Reading a minibinder's interface with GrpE

The starting design is a 64-residue minibinder whose two helices lie against a mostly helical, largely hydrophobic surface of GrpE from Chlamydiia. All structures and outcomes here are computer predictions, with nothing measured in a lab.

Target: MEEEPIEEKELEEEGKETIEELDETEMLKQQIKEEQEKYLRSLADMENSRKRMQKEKHDSTRFAVENVIGEFLSPLDNFENALSFVHQASEETQTWAKGFEMILTQFKGILSTHKVTPYTSEGKHFDPHLHEVLEVEETDKYEDGLIIQEFLKGYRCGDRILRPARVKVAKTPKEDEEKTSLDENNNQGEN

Starting binder: YRELYEELAELTEALFEAAKIAKKSIKKNSDDGESKILKEMVEVILKNHIEFVKLLAKLRKILQ

Co-folded model of the target and the binder:
């Protein structure tokens, strides 16, 4: 009687070792591929972080410049106001004022070239994003919430509001107050 | 933004020079009521010029 199992065992053991070697090789290849993917992801993350930091620096500088430009608006208004009284003066004084008005116009031109412009408020409906109420006038001559007068120009830079306009807003008188006035004959009172 | 700074600085300097010339003219004719109006206008402009210079210095620091 011959024994069969020896050849089967040797084939199984040899097949097992071959399968295990292929498994280890495939595991190492997979590990290398995973490490290469991690490396590429790390490079991409570093580049994205660099781009974001550059953008943040640019945005920070733009914001700071816009803030300083907003601070220019007050002395510019004072300059403009100083010129507004000159129309009541002599021709000689008005001649000096024309020189200053040209410079004021050039200031406004430079600001406009860089998207810094006033916006029209008078005759518009009040908007809290654009306007700040300084005074309220009770009147029925104007629509409720309509801007009657602009005390201070609002300015924007592109879509950003650098300074809201300061305005007088109309408010319709209450009808109930008129009716209450009629009923306010309070001299019937008790002591 | 450097172009904005340079243009504002040039105009600020021009404003100052124009105001100095006007101030000299006022001193020669200082006894007139109309001279008072021009004098007051020039003084306001000169005060605001100081503020423009301060703001230009801030802007220059930001831009370096």
């Amino acid at each position: 009687m011959e024994e069969e199992p020896i050849e089967e065992k040797e084939l199984e053991e040899e097949g097992k070792e071959t399968i295990e070697e292929l498994d280890e090789t495939e595991m190492l290849k997979q590990q290398i591929k995973e490490e290469q993917e991690k490396y590429l992801r790390s490079l991409a993350d570093m580049e994205n972080s660099r781009k974001r930091m550059q953008k943040e620096k640019h945005d920070s500088t733009r914001f700071a410049v816009e803030n300083v430009i907003g601070e220019f608006l007050s002395p510019l208004d004072n300059f403009e106001n100083a010129l507004s009284f000159v129309h009541q003066a002599s021709e000689e004084t008005q001649t000096w004022a024309k020189g200053f008005e040209m410079i004021l116009t050039q200031f406004k031109g430079i600001l406009s070239t860089h998207k810094v412009t006033p916006y029209t408020s008078e005759g518009k409906h009040f908007d809290p994003h654009l306007h700040e109420v300084l005074e309220v006038e009770e009147t029925d001559k104007y629509e409720d919430g309509l801007i009657i007068q602009e005390f201070l120009k609002g300015y924007r830079c592109g879509d950003r509001i650098l300074r809201p306009a300061r305005v007088k807003v109309a408010k319709t008188p209450k009808e109930d107050e008129e009716k209450t006035s009629l009923d306010e004959n309070n001299n019937q009172g008790e002591n | 933004y450097r172009e904005l700074y340079e243009e504002l600085a040039e105009l600020t300097e021009a404003l100052f020079e124009a105001a100095k010339i006007a101030k000299k003219s006022i001193k020669k004719n200082s006894d007139d009521g109309e001279s008072k109006i021009l004098k007051e206008m020039v003084e306001v402009i000169l005060k605001n010029h100081i503020e423009f210079v301060k703001l230009l210095a801030k802007l220059r620091k930001i831009l370096q």

The binder's first helix runs from the target's His114 past Phe107 and Phe100 to Trp96. Its second returns along the target's Ala82, Phe79, Pro75 and Phe72. Each mutant is built on the best design so far and compared with it. Swaps always name binder residues.

Q: What happens with Glu34→Phe and Phe52→His, both in the second helix?

A: The mutant ranks worse. Position 34 leaves the target's Ser90 for Glu92, Thr93 and Trp96. His52 still meets the target's Phe72, Pro75 and Leu76 and adds a backbone hydrogen bond to Phe72. A polar ring may suit this greasy patch poorly, though either swap could be responsible.

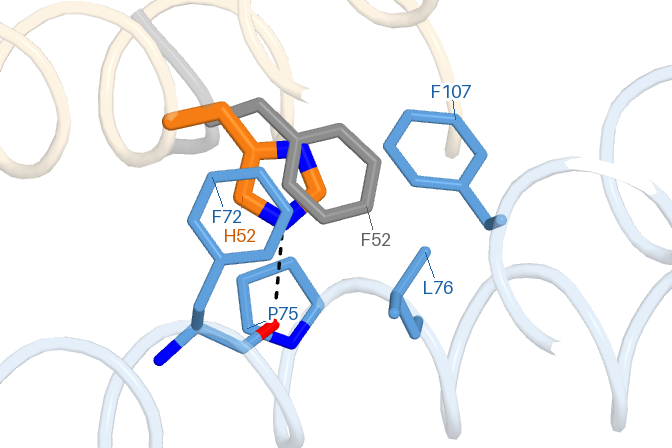
Phe52→His by the target's Phe72, Pro75, Leu76 and Phe107, with the old side chain gray, the new orange and target residues blue. The close-ups each come from a single predicted structure, whose polar contacts are dashed; the discussion ignores those that don't recur across predictions.

Q: How about Leu11→Tyr and Ile21→Lys in the first helix, with Leu55→Met in the second?

A: These are predicted to destabilize the complex. Tyr11 reaches the target's Ile103 but loses Gln106 and Ile110, perhaps because its ring fits less well. Lys21 stays on the target's Trp96, while Met55 trades Val68 for Pro75. New hydrogen bonds elsewhere apparently do not compensate.

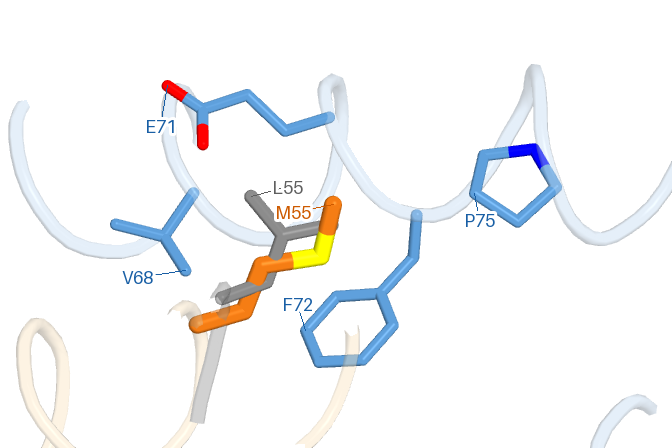
Leu55→Met beside the target's Val68, Glu71, Phe72 and Pro75.

Q: What comes of Ala19→Ile, Leu38→Gly and Met41→Ile?

A: The trio ranks better and is carried forward. Ile19 offers more hydrophobic surface to the target's Phe100. Gly38 largely gives up the target's Thr93 and Trp96, and Ile41 keeps Ala82 while exchanging Leu83, Ala97 and Phe100 for Val86. The binder's Ile26 now meets Trp96, so removing bulk may let the helices settle differently around that ring.

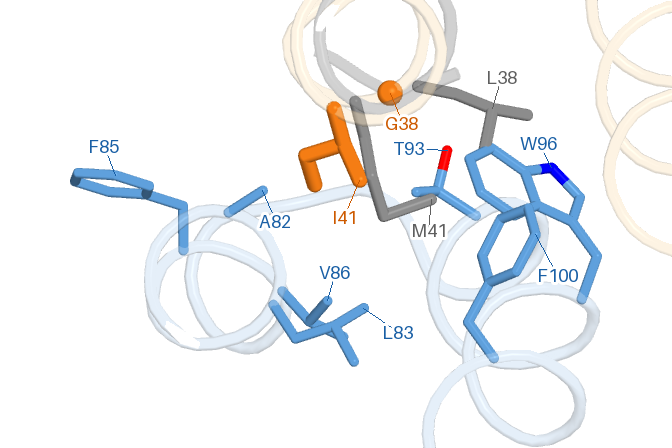
Met41→Ile and Leu38→Gly near the target's Ala82, Leu83, Val86, Thr93, Trp96 and Phe100.

Q: And Ile41→Leu, Leu55→Lys and Leu56→Arg, along the second helix?

A: The prediction is strongly harmful. Leu41 shifts from the target's Val86 to Leu83 and Trp96. Lys55 forms a salt bridge with the target's Glu71 but loses Val68, and Arg56 only grazes Phe72, where leucine packed. Placing charges around that aromatic ring is a plausible cause.

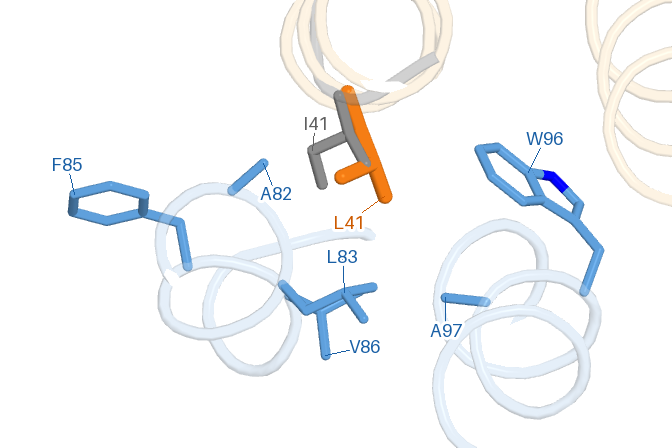
Ile41→Leu near the target's Ala82, Leu83, Val86 and Trp96.

Q: What do Val44→Thr and Ile50→Val do?

A: They leave the ranking about level and are not kept. Thr44, valine's polar look-alike, holds the target's Ala82 but loses Asn78, as does the binder's Asn48. Position 50 has no lasting contact with the target either way.

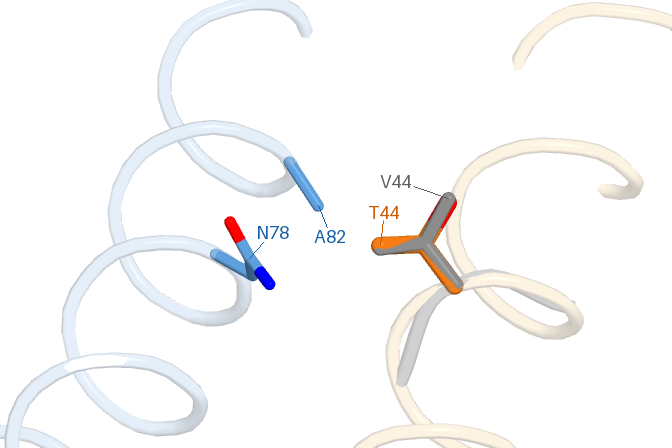
Val44→Thr beside the target's Asn78 and Ala82.

Q: How do Ala14→Val, Lys39→Arg and Val42→Leu fare?

A: They are predicted to be harmless, without earning a place. Val14 packs against the target's Ile103, which alanine only brushed, and Leu42 moves from Trp96 to Phe100. Position 39 stays off the interface. Extra hydrophobic bulk brings no evident gain here.

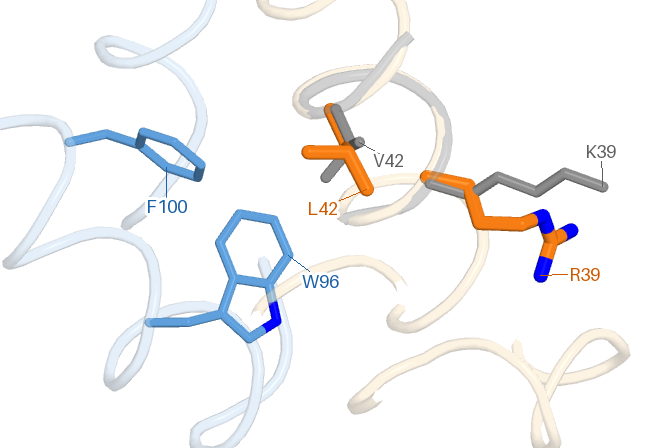
Val42→Leu and Lys39→Arg, shown with the target's Trp96 and Phe100.

Q: What if Val44→Thr is paired with Ile26→Leu?

A: The ranking hardly moves, and neither swap is kept. Leu26 covers the target's Trp96 as isoleucine did. Thr44 again lets go of the target's Asn78, suggesting that this contact matters little.

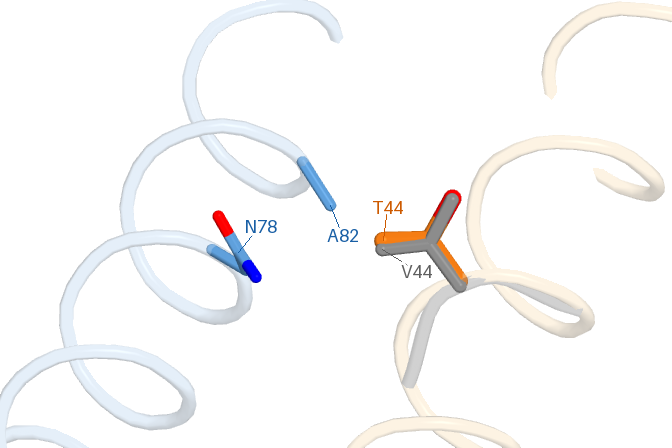
Val44→Thr with the target's Asn78 and Ala82.

Q: What follows from Ser25→Ile in the first helix and Asn48→Ser in the second?

A: The pair is predicted to stabilize the complex and joins the best design so far. Ile25 replaces a hydrogen bond to the target's Glu92 with packing on Glu92 and Trp96. Ser48 gives up the target's Asn78 and hydrogen-bonds to the backbone of Pro75. Better cover for the tryptophan or a snugger polar fit could explain the gain.

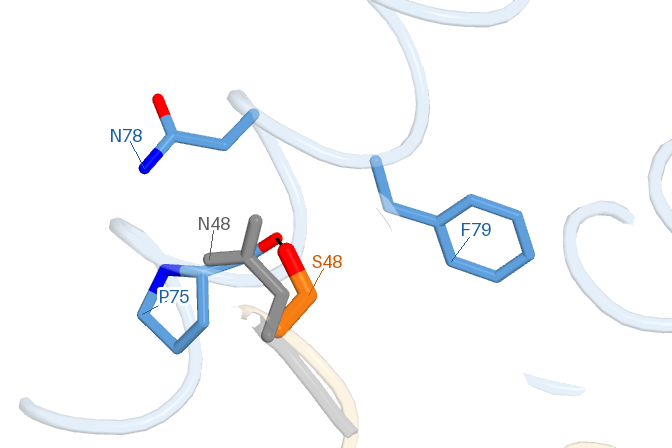
Asn48→Ser by the target's Pro75, Asn78 and Phe79.

Q: Where do Ile26→Leu and Leu59→Met lead?

A: To much the same rank, so both are dropped. Leu26 remains on the target's Trp96, and Met59 keeps leucine's partners, Val65 and Val68. Both sites seem to accept a similar hydrophobic side chain.

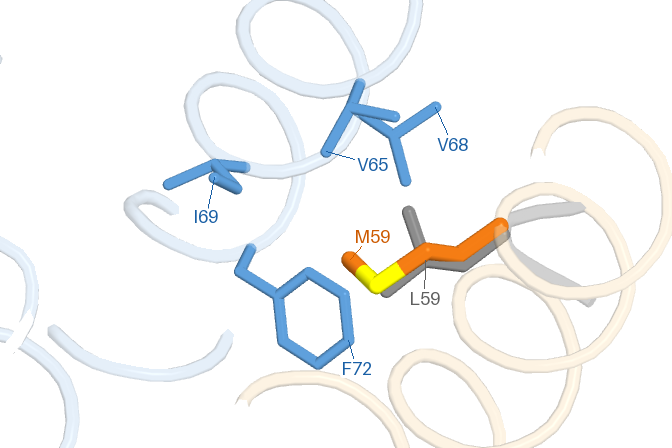
Leu59→Met near the target's Val65, Val68, Ile69 and Phe72.

Q: What about Ile37→Val, Val44→Thr and Ile45→Phe, all in the second helix?

A: Together they are predicted to be harmful. Val37 and Thr44 retain their partners. Phe45 adds the target's Ala82 to Phe79, Leu83 and Phe100, while the binder's Phe52 loses Phe79. Since Thr44 was tolerated earlier, crowding by the new ring is a reasonable suspect, though Val37 is not cleared.

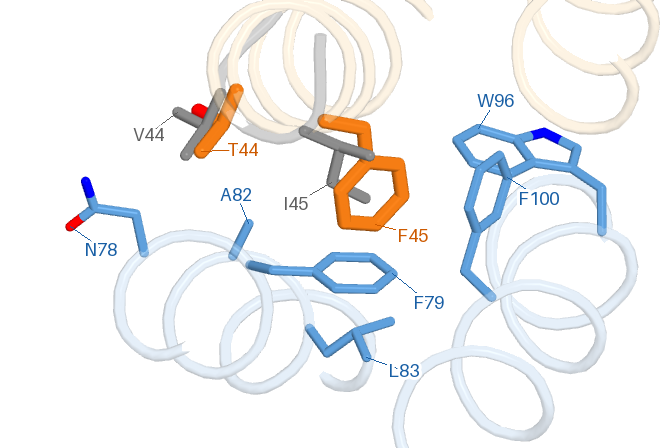
Ile45→Phe and Val44→Thr by the target's Asn78, Phe79, Ala82, Leu83 and Phe100.

Q: How does the complex take Ala18→Asp and Glu51→Asp?

A: The mutant ranks about the same and is set aside. Asp18 keeps the target's Phe100 and adds Ile103, while Asp51 stays on Pro75. A charge beside hydrophobic residues often carries a cost, and the contacts do not explain why none shows.

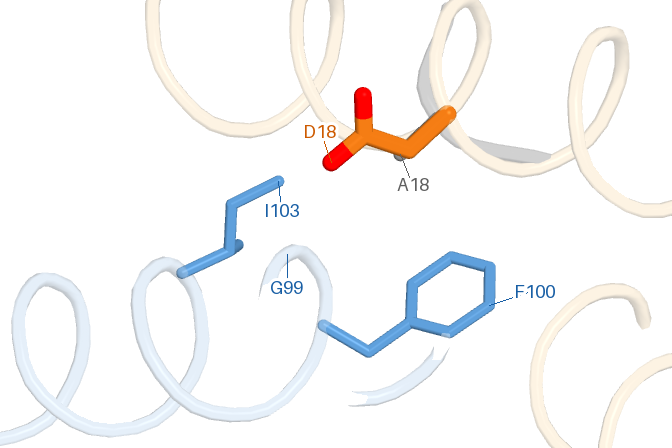
Ala18→Asp beside the target's Gly99, Phe100 and Ile103.

Q: What results from Ile25→Met, Ile26→Leu and Leu59→Ile?

A: They are predicted to be harmless but no help, and are not retained. Met25 keeps the target's Glu92 and Trp96, and Leu26 keeps Trp96. Ile59 holds the target's Val68 but loses Val65, which the binder's Ile62 picks up. Hydrophobic character seems to matter more here than exact shape.

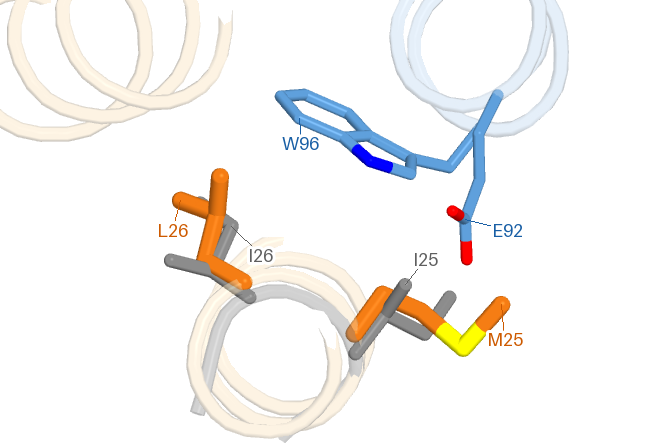
Ile25→Met and Ile26→Leu with the target's Glu92 and Trp96.

Q: What happens at the binder's amino terminus with Tyr1→Ser and Leu4→Ile?

A: This mutant ranks better and becomes the best design so far. Tyrosine lay against the target's Arg62 and Val65, whereas serine merely skims Val65 and His114. Ile4 keeps leucine's partners, Ile69 and His114. The contacts offer no clear reason for the gain.

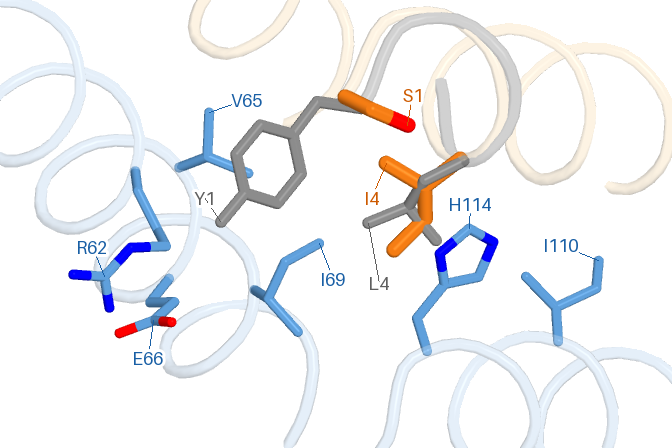
Leu4→Ile and Tyr1→Ser near the target's Arg62, Val65, Ile69 and His114.

Q: And Glu3→Ile with Leu11→Ile, in the first helix?

A: Predicted stability is essentially unchanged, so neither is adopted. Ile3 meets the target's His114 as glutamate did. Ile11 preserves packing on the target's Ile103, Gln106, Phe107 and Ile110, consistent with a site suited to a leucine-sized side chain.

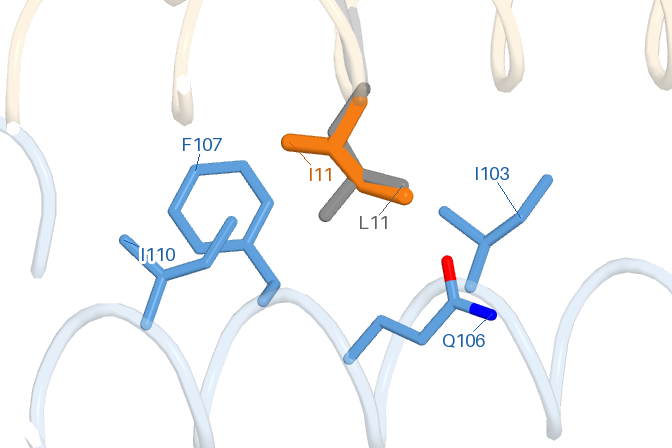
Leu11→Ile among the target's Ile103, Gln106, Phe107 and Ile110.

Q: What do Val44→Lys and Ile45→Ala bring?

A: The rank stays roughly level, and the swaps are left out. Lys44 keeps the target's Ala82 but loses Asn78. Ala45 retains the target's Phe79 and Phe100 and loses Leu83. The binder's Ile41 now reaches Leu83 and Phe100, perhaps making up for the smaller side chain.

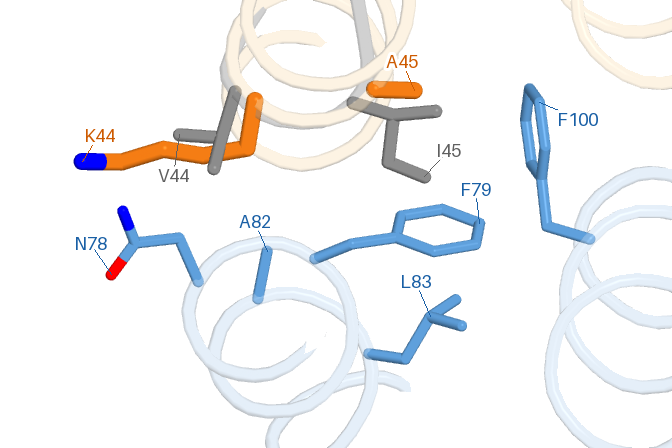
Ile45→Ala and Val44→Lys by the target's Asn78, Phe79, Ala82, Leu83 and Phe100.

The overall best design carries Tyr1→Ser, Leu4→Ile, Ala19→Ile, Ser25→Ile, Leu38→Gly, Met41→Ile and Asn48→Ser. It ranks far better than the start, with a confidently predicted interface.

Final binder: SREIYEELAELTEALFEAIKIAKKIIKKNSDDGESKIGKEIVEVILKSHIEFVKLLAKLRKILQ

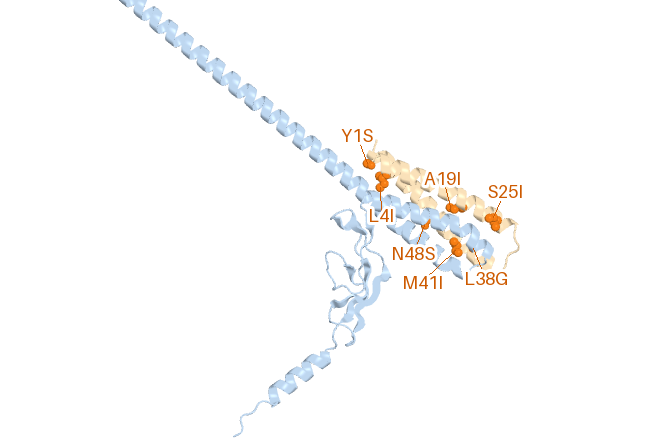
The final complex, with the target pale blue, the binder pale orange and the changed side chains as orange spheres.

So what does this target want? The predictions favor a continuous hydrophobic face. Aliphatic binder residues at 4, 8, 11 and 15 cover the target's Ile69, Ile110, Phe107 and Ile103, while those at 19, 22, 25 and 26 cover Phe100 and Trp96. On the second helix, Ile41 and Ile45 sit by the target's Ala82 and Phe79, and the binder's Phe52, Leu55 and Leu56 surround Phe72.

Small residues are favored at binder positions 1, 38 and 48, with Ser48 bonding to the target's backbone, while position 44 tolerates polar side chains. The predictions caution against aromatic rings at 11 and 45, histidine at 52, and positive charges at 55 and 56, even with a salt bridge on offer. Because the swaps came in groups, each of these preferences remains an inference.